Student: The target is a DUF4404 family protein from Burkholderiales: MSQVDRLIEQHILESESHLRHIDELMDQARETSAPLHPALQARLSEIDQMRQAVADDLAGLRMDTGSGDPVQVRSTLQTLGAELEKALAAVMDTGRH

The starting antibody Fv is: VH: QVQLQQPGAELVQPGTSVRLSCKASGYTFTDLPIHWVKQRPGQGLEWIGEIYPFDGDTNYNEKFKTKATLTVDKSSSTAYMQLSSLTSEDSAVYYCTRQDEEIISFAYWGQGTLVTVSA VL: DIQMTQSPASLSASVGETVTITCRASGNIYNFLAWYQQKQGKSPQLLVYNAKNLLDGVPSRFSGSESGTQYSLKINSLQPEDFGSYYCQHKPLSSATFGSGTKLELK

Computed backbone of the complex, before any changes:
């Protein structure tokens, strides 16, 4: 396995880890006993739409059927996770009022 | 039915500030963010920033971070943008705009406010 | 930061011609790309979202397409009301970037 192939595999593995974290946070948000505020639902919907597009790109990289950039996929998923954590923190602070 | 109402024009002096308004109707104001866009005469569109009326959270284009301040008044369903230290470069039409509930693109636009900074 | 390179800056065409306007992204934008039309003295109007989806009420002579990081708006059989300016836009989370615009003028 070349060093380039090893680096690509590392990015794919890290991306899969970020995607699982995003999915866990989204599931956590859906398990609340009260409906989320529409503004926060809009933020989460935006994140979820981008998550789905990136997840499809990641699946293509894993199957060697896509033309995606493994570095960009990983960084995009990392950013989505950070934005989701911020949105959920806002829910915990304001949605309990 | 969604409407974003803006004043047609503002004539202002260099070095002063102006506060532009965007009154929303036809939906629940706190449900979606309001975005602001600049267009100089004969030129393209520039995104200035967004504000979430629910909690007042803002995100700015770095170019405008010291020029523009976004606020809201929930009781009047009105978004505001203050432009500070006005120069001739600030003479432009300023739009407020809103995304659709499911379409993450600017589906609803105000008519724009023409700001003229007179020398 | 994703940059949007729009071309051409201006285009002259006659009624009935077919034109194509392009936007190239500096990286993957996952088809989160919109097209807006702006007629002289009016607010922009959304035409296309998610690269290919026409907003309800937009004539079928408009179509959006993508190839890699290049996005295109095609206008078949231009009508008099189609002349004006066109902008692409990428809107990621917490930001938005417009292309520089294309002025479509009657020849």
């Amino acid at each position: 396995m070349s060093q380039v192939d090893r680096l690509i595999e590392q990015h794919i593995l890290e991306s899969e880890s970020h995607l699982r974290h995003i999915d866990e946070l989204m599931d956590q948000a859906r398990e609340t006993s009260a409906p989320l505020h529409p503004a926060l639902q809009a933020r989460l919907s935006e994140i979820d739409q981008m998550r789905q597009a990136v997840a499809d790109d990641l699946a293509g990289l894993r199957m060697d059927t896509g033309s995606g950039d493994p570095v960009q996929v990983r960084s995009t998923l990392q950013t989505l996770g950070a934005e989701l954590e911020k949105a959920l923190a806002a829910v915990m602070d304001t949605g309990r009022h | 039915q969604v409407q974003l109402q803006q004043p047609g024009a503002e004539l202002v002096q260099p070095g002063t500030s102006v506060r532009l308004s965007c009154k929303a109707s036809g939906y629940t104001f706190t449900d979606l963010p309001i975005h602001w866009v600049k267009q100089r005469p004969g030129q393209g569109l520039e995104w200035i920033g967004e504000i979430y009326p629910f909690d007042g959270d803002t995100n700015y284009n770095e170019k405008f971070k010291t020029k523009a301040t976004l606020t809201v008044d929930k009781s009047s369903s009105t978004a505001y943008m203050q432009l500070s230290s006005l120069t001739s470069e600030d003479s432009a039409v300023y739009y407020c705009t809103r995304q659709d509930e499911e379409i993450i693109s600017f589906a609803y636009w105000g008519q724009g406010t023409l700001v003229t900074v007179s020398a | 930061d994703i940059q949007m390179t729009q071309s051409p800056a201006s285009l002259s065409a006659s009624v009935g011609e077919t034109v194509t306007i392009t936007c190239r992204a500096s990286g993957n934008i996952y088809n989160f790309l919109a097209w807006y039309q702006q007629k002289q003295g009016k607010s922009p109007q959304l035409l296309v979202y998610n690269a290919k989806n026409l907003l309800d009420g937009v004539p079928s002579r408009f179509s959006g397409s993508e190839s890699g990081t290049q996005y295109s708006l095609k206008i078949n059989s231009l009508q008099p009301e189609d002349f004006g300016s066109y902008y692409c836009q990428h809107k990621p989370l917490s930001s938005a970037t417009f292309g520089s615009g294309t002025k479509l003028e009657l020849k």

Where do they meet?

Tutor: On a mostly helical surface. Every structure and binding outcome here is computed, with nothing measured. H: and L: mark the heavy and light chains, each numbered sequentially; unprefixed residues are the target's.

H:F54 rests against H37, A39 and T94, while L:Y30 and L:F32 cover the stretch around A53. L:L93 lies against E46, I47, L80 and E83. Salt bridges join H:D57 to R43 and L:K91 to E46.

Student: What do H:D31T and L:Y30K do to this template?

Tutor: Predicted affinity holds steady. H:T31 keeps the contact with P38. Like tyrosine, L:K30 lies along A53 and V54, and it forms a salt bridge with D57. Elsewhere, H:D57 approaches the similarly charged E83. The template stays, since only improvements carry forward.

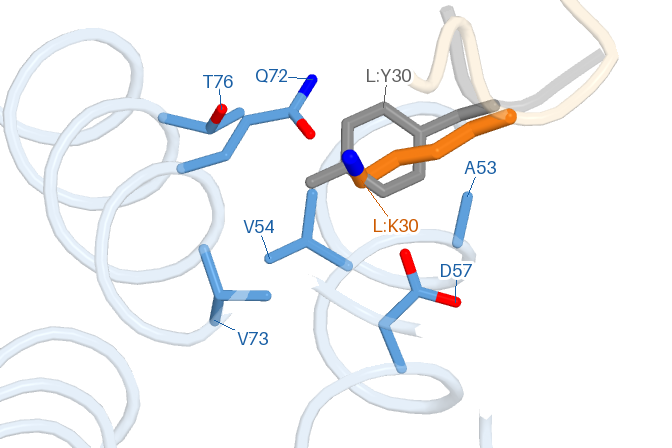
L:Y30K near A53, V54 and D57, with the old side chain gray, the new one orange and target residues blue. Throughout, dashed lines are the polar contacts of just the one model drawn; the text goes by what most predictions agree on, which may be fewer bonds.

Student: And L:N28Y with L:L93W?

Tutor: Predicted affinity falls sharply. In the template, L:N28 hydrogen-bonds to D57 and, through a backbone interaction, Q72, while L:L93 meets I47 and L80. Either larger ring might crowd its site, but the mutant has no reliable pose to show this.

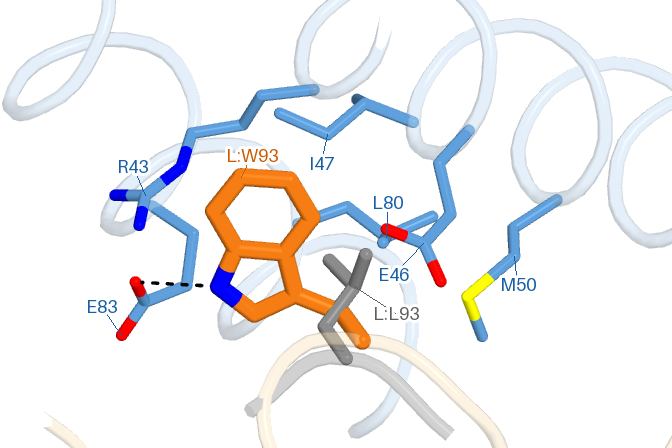
L:L93W with E46, I47, L80 and E83.

Student: What about H:D31I with H:E102N?

Tutor: The pair is expected to hurt badly. The original residues touch P38 and make a backbone hydrogen bond with Q49, respectively. The mutant cannot be placed confidently, leaving the cause open.

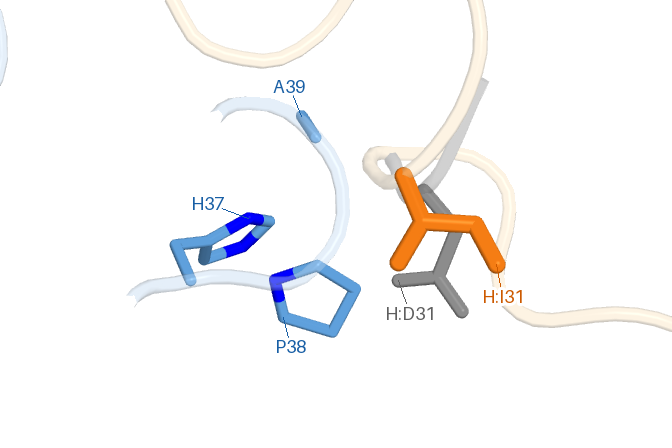
H:D31I overlaid on the template's pose, beside H37, P38 and A39.

Student: L:Y30L together with L:L93R?

Tutor: Predicted affinity is far lower, and the binding geometry is uncertain. The pair removes the ring against A53 and V54 and introduces a charge where leucine meets nonpolar I47 and L80. Either could be costly.

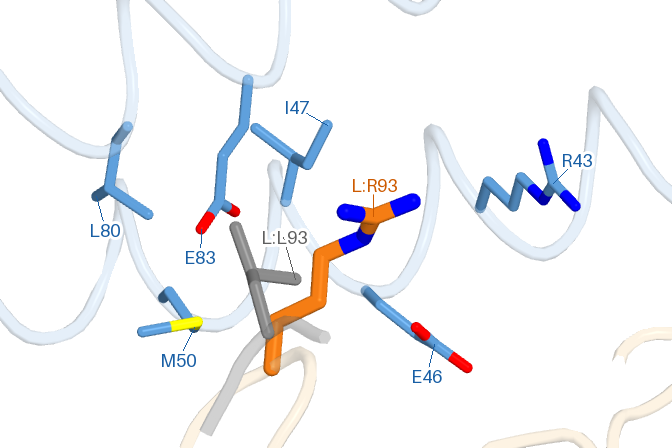
L:L93R with R43, E46, I47 and L80.

Student: How do H:D57I and L:Y30V fare?

Tutor: They are computed to be roughly neutral, though the pose changes. The salt bridge to R43 disappears, H:I57 finds no consistent partner, and L:V30 meets T76, T79 and L80 instead of A53, V54 and D57. This says little about valine in the original pose.

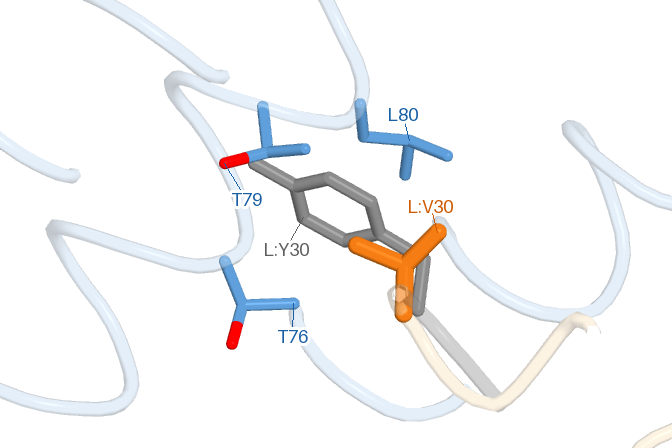
L:Y30V near T76, T79 and L80, with the old binder overlaid on the new pose.

Student: H:E102T alone?

Tutor: Predicted affinity hardly moves. The backbone hydrogen bond with Q49 gives way to a glancing contact, and L:F32 loses A53. Glutamate seems dispensable at this CDR-H3 position.

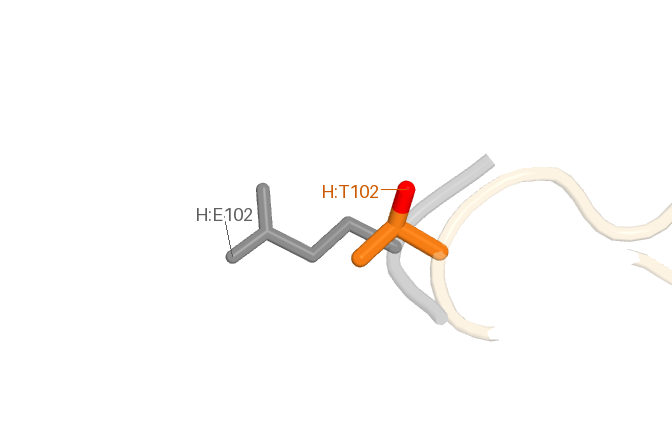
H:E102T, with no target residue near enough to draw.

Student: What happens with H:D31M and L:Y30L?

Tutor: That mutant is computed to be strongly unfavorable. It has no dependable pose, so the fate of the contacts at P38 and around A53 is unknown. L:Y30L now appears in two steep losses, though never alone.

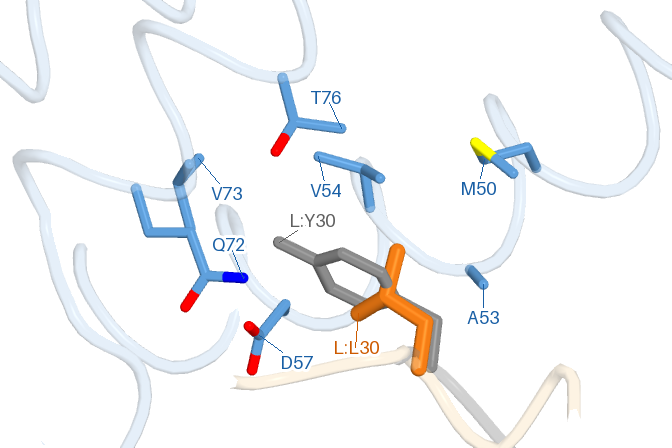
L:Y30L overlaid on the template's pose, near A53, V54 and D57.

Student: And H:L32V with H:F54I?

Tutor: Predicted affinity falls, and no convincing pose emerges. H:L32 only grazes A42, whereas H:F54 covers H37, A39 and T94. Losing that flat ring is the likelier cause, although the replacements are not separated.

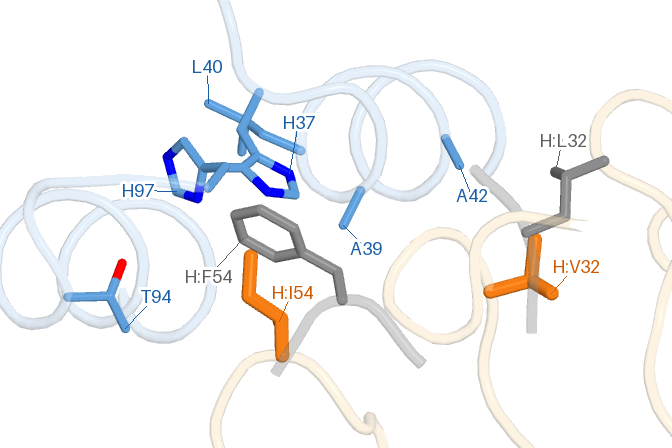
H:F54I and H:L32V with H37, A39, A42 and T94.

Student: What does L:N28Q do?

Tutor: It leaves predicted affinity about level. The longer amide loses the hydrogen bond to D57 but keeps the backbone bond with Q72 and settles against that residue, perhaps compensating.

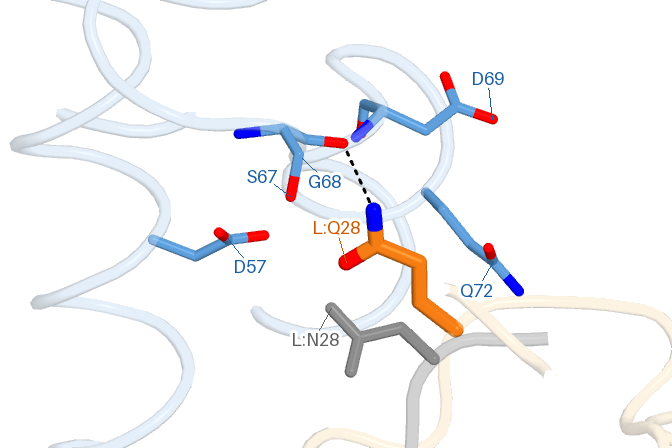
L:N28Q near D57 and Q72.

Student: H:Y52L with H:I104Q?

Tutor: Predicted affinity rises, and this mutant becomes the template. H:L52 touches A39, whereas tyrosine leaned on R43. H:Q104 keeps isoleucine's contact with E46 and turns its contact with Q49 into a hydrogen bond. Elsewhere, H:E50 gains a salt bridge to R43 and L:Y30 a hydrogen bond to D57. The smaller leucine may free R43, and glutamine may suit its polar neighbors, but neither earns separate credit.

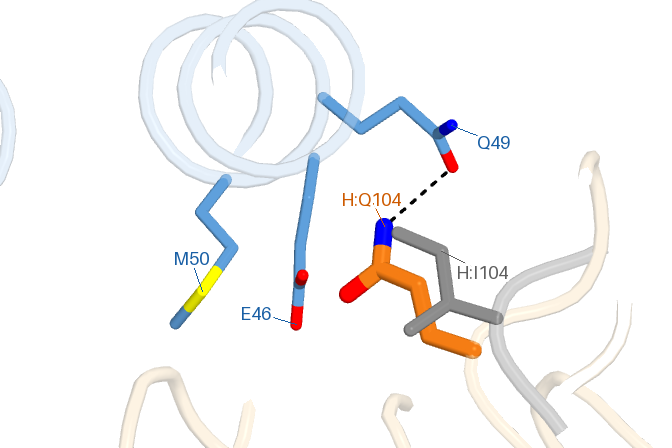
H:I104Q with E46, Q49 and M50.

Student: How about H:T30R and L:Y30E?

Tutor: Predicted affinity falls steeply, with no trustworthy pose. H:T30 only skims H37 and A39, while L:Y30 covers A53 and V54 and bonds to D57. Glutamate could repel D57, consistent with lysine being tolerated there, but the bulky arginine may also contribute.

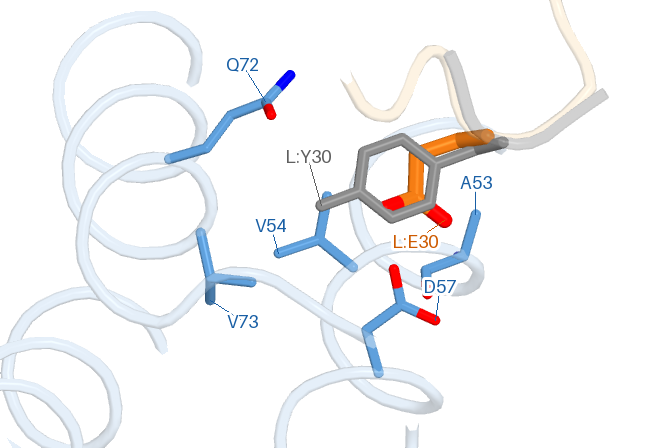
L:Y30E with A53, V54 and D57.

Student: And H:Q104P?

Tutor: Predicted affinity is essentially unchanged, so glutamine stays. Proline still touches E46 but loses the hydrogen bond to Q49, while H:T30 gains one to H37. The Q49 bond therefore looks replaceable.

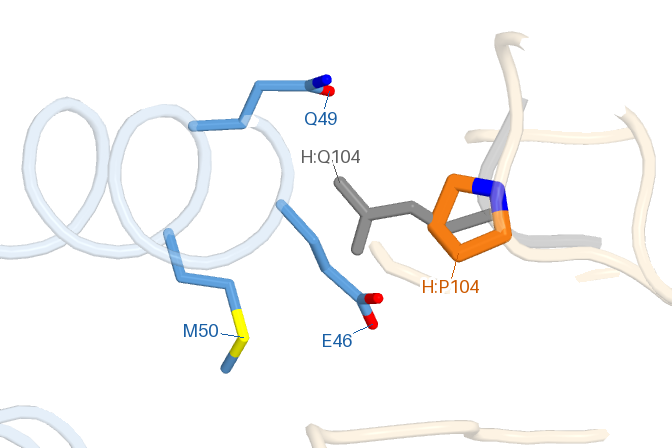
H:Q104P beside E46, Q49 and M50.

Student: What about its neighbor, H:I103P?

Tutor: This replacement is expected to help, and it joins the template. Isoleucine has no consistent target contact; proline meets E46 as H:Q104 lets go of it. H:D57 also nears E83, a possible repulsion. Proline's restricted backbone may hold CDR-H3 in a useful shape.

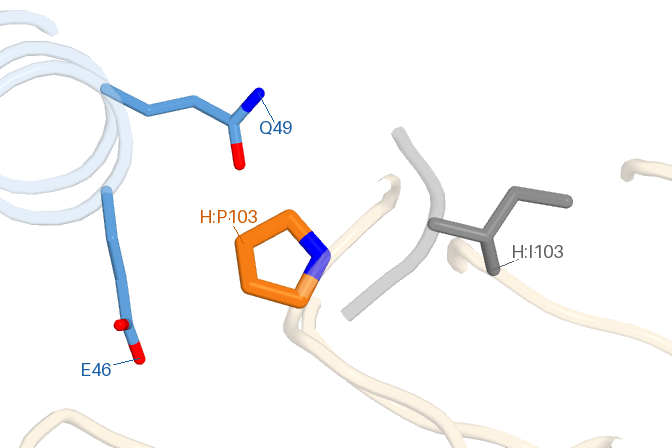
H:I103P near E46 and Q49, with the old binder overlaid on the new pose.

Student: L:N28H with L:Y30L?

Tutor: Predicted affinity is lower. L:H28 still bonds to D57 but loses Q72. L:L30 touches A53 and D57, without tyrosine's V54 contact or hydrogen bond. L:L93 picks up M50, apparently too little to offset the sparser CDR-L1 contacts.

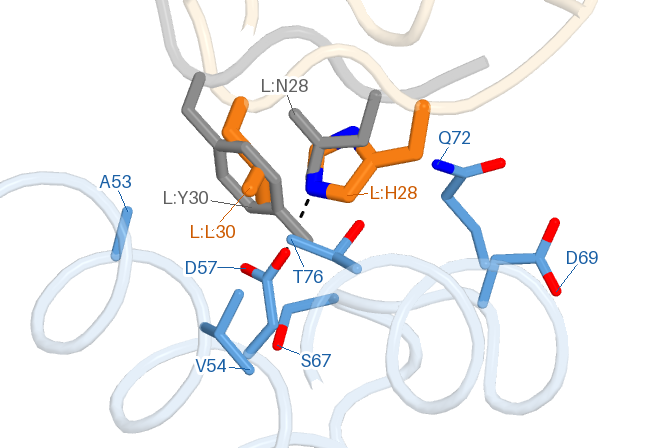
L:Y30L and L:N28H with A53, V54, D57 and Q72.

Student: How does H:E102T fare alongside L:L93H?

Tutor: The combination is computed to be unfavorable. H:T102 loses a faint contact with Q49. L:H93 retains leucine's contacts with E46, I47 and E83, adding R43 and a hydrogen bond to E83, so contacts alone don't explain the loss. Since H:E102T is neutral on the starting template, the cost may lie in partly burying polar histidine.

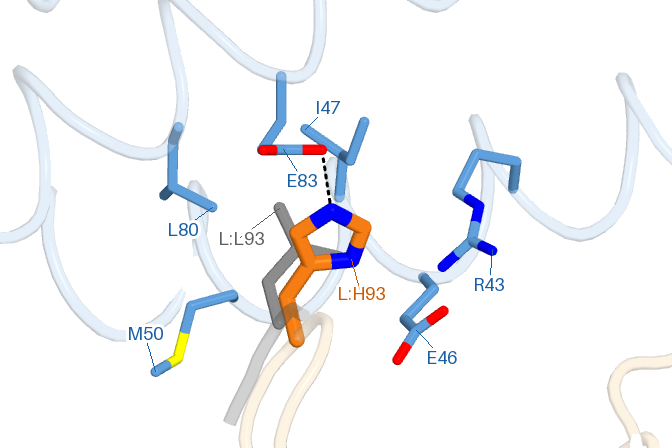
L:L93H among R43, E46, I47 and E83.

Student: And H:E102N with L:P92A?

Tutor: Predicted affinity is higher, and both enter the template. H:N102 grazes Q49 as glutamate did; L:A92 keeps proline's light touch on E46 but not M50. Elsewhere, H:E101 meets A42, H:Q104 takes E46 back from H:P103 and loses its Q49 bond, H:D57 leaves E83, and L:K91 nears the similarly charged R43. The benefit may come indirectly, from the loops resettling, and cannot be assigned to either replacement.

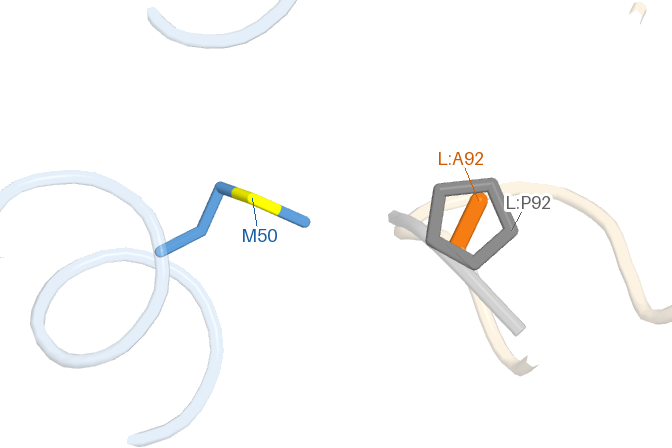
L:P92A beside M50.

Student: Which design is best overall?

Tutor: The one carrying H:Y52L, H:E102N, H:I103P, H:I104Q and L:P92A. Its predicted affinity is far higher than at the start, with moderate confidence in the modelled interface: VH: QVQLQQPGAELVQPGTSVRLSCKASGYTFTDLPIHWVKQRPGQGLEWIGEILPFDGDTNYNEKFKTKATLTVDKSSSTAYMQLSSLTSEDSAVYYCTRQDENPQSFAYWGQGTLVTVSA VL: DIQMTQSPASLSASVGETVTITCRASGNIYNFLAWYQQKQGKSPQLLVYNAKNLLDGVPSRFSGSESGTQYSLKINSLQPEDFGSYYCQHKALSSATFGSGTKLELK

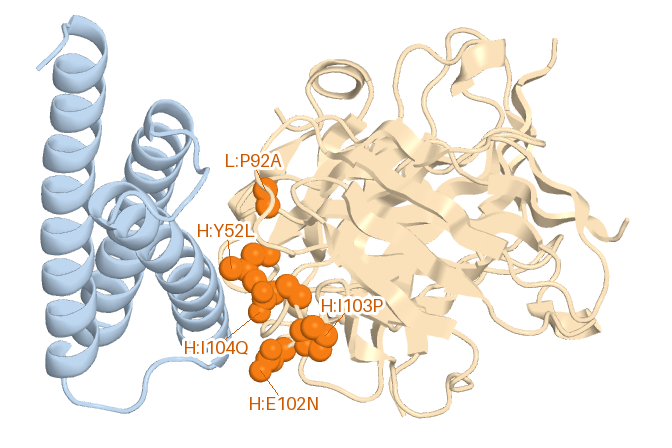
The final complex, with the target pale blue, the binder pale orange and changed side chains as orange spheres.

Student: So what does this target want from a binder?

Tutor: The predictions favor keeping aromatic rings on its nonpolar patches: H:F54 by H37, A39 and L40, and L:Y30 and L:F32 around M50 and A53. They also favor leucine at L:93, against I47 and L80.

Polar partners surround these contacts. L:N28 and L:Y30 bond to D57, L:K91 and H:Q99 engage E46, L:S94 bonds to E83, and H:D57 now pairs with K86. The gains come from leucine at H:52 with glutamine at H:104, proline at H:103, and asparagine at H:102 with alanine at L:92.

The predictions discourage tryptophan, arginine or histidine at L:93, leucine or glutamate at L:30, rings at L:28, larger hydrophobic residues at H:31, and losing the ring at H:54. Each warning rests on paired replacements, so individual blame remains uncertain.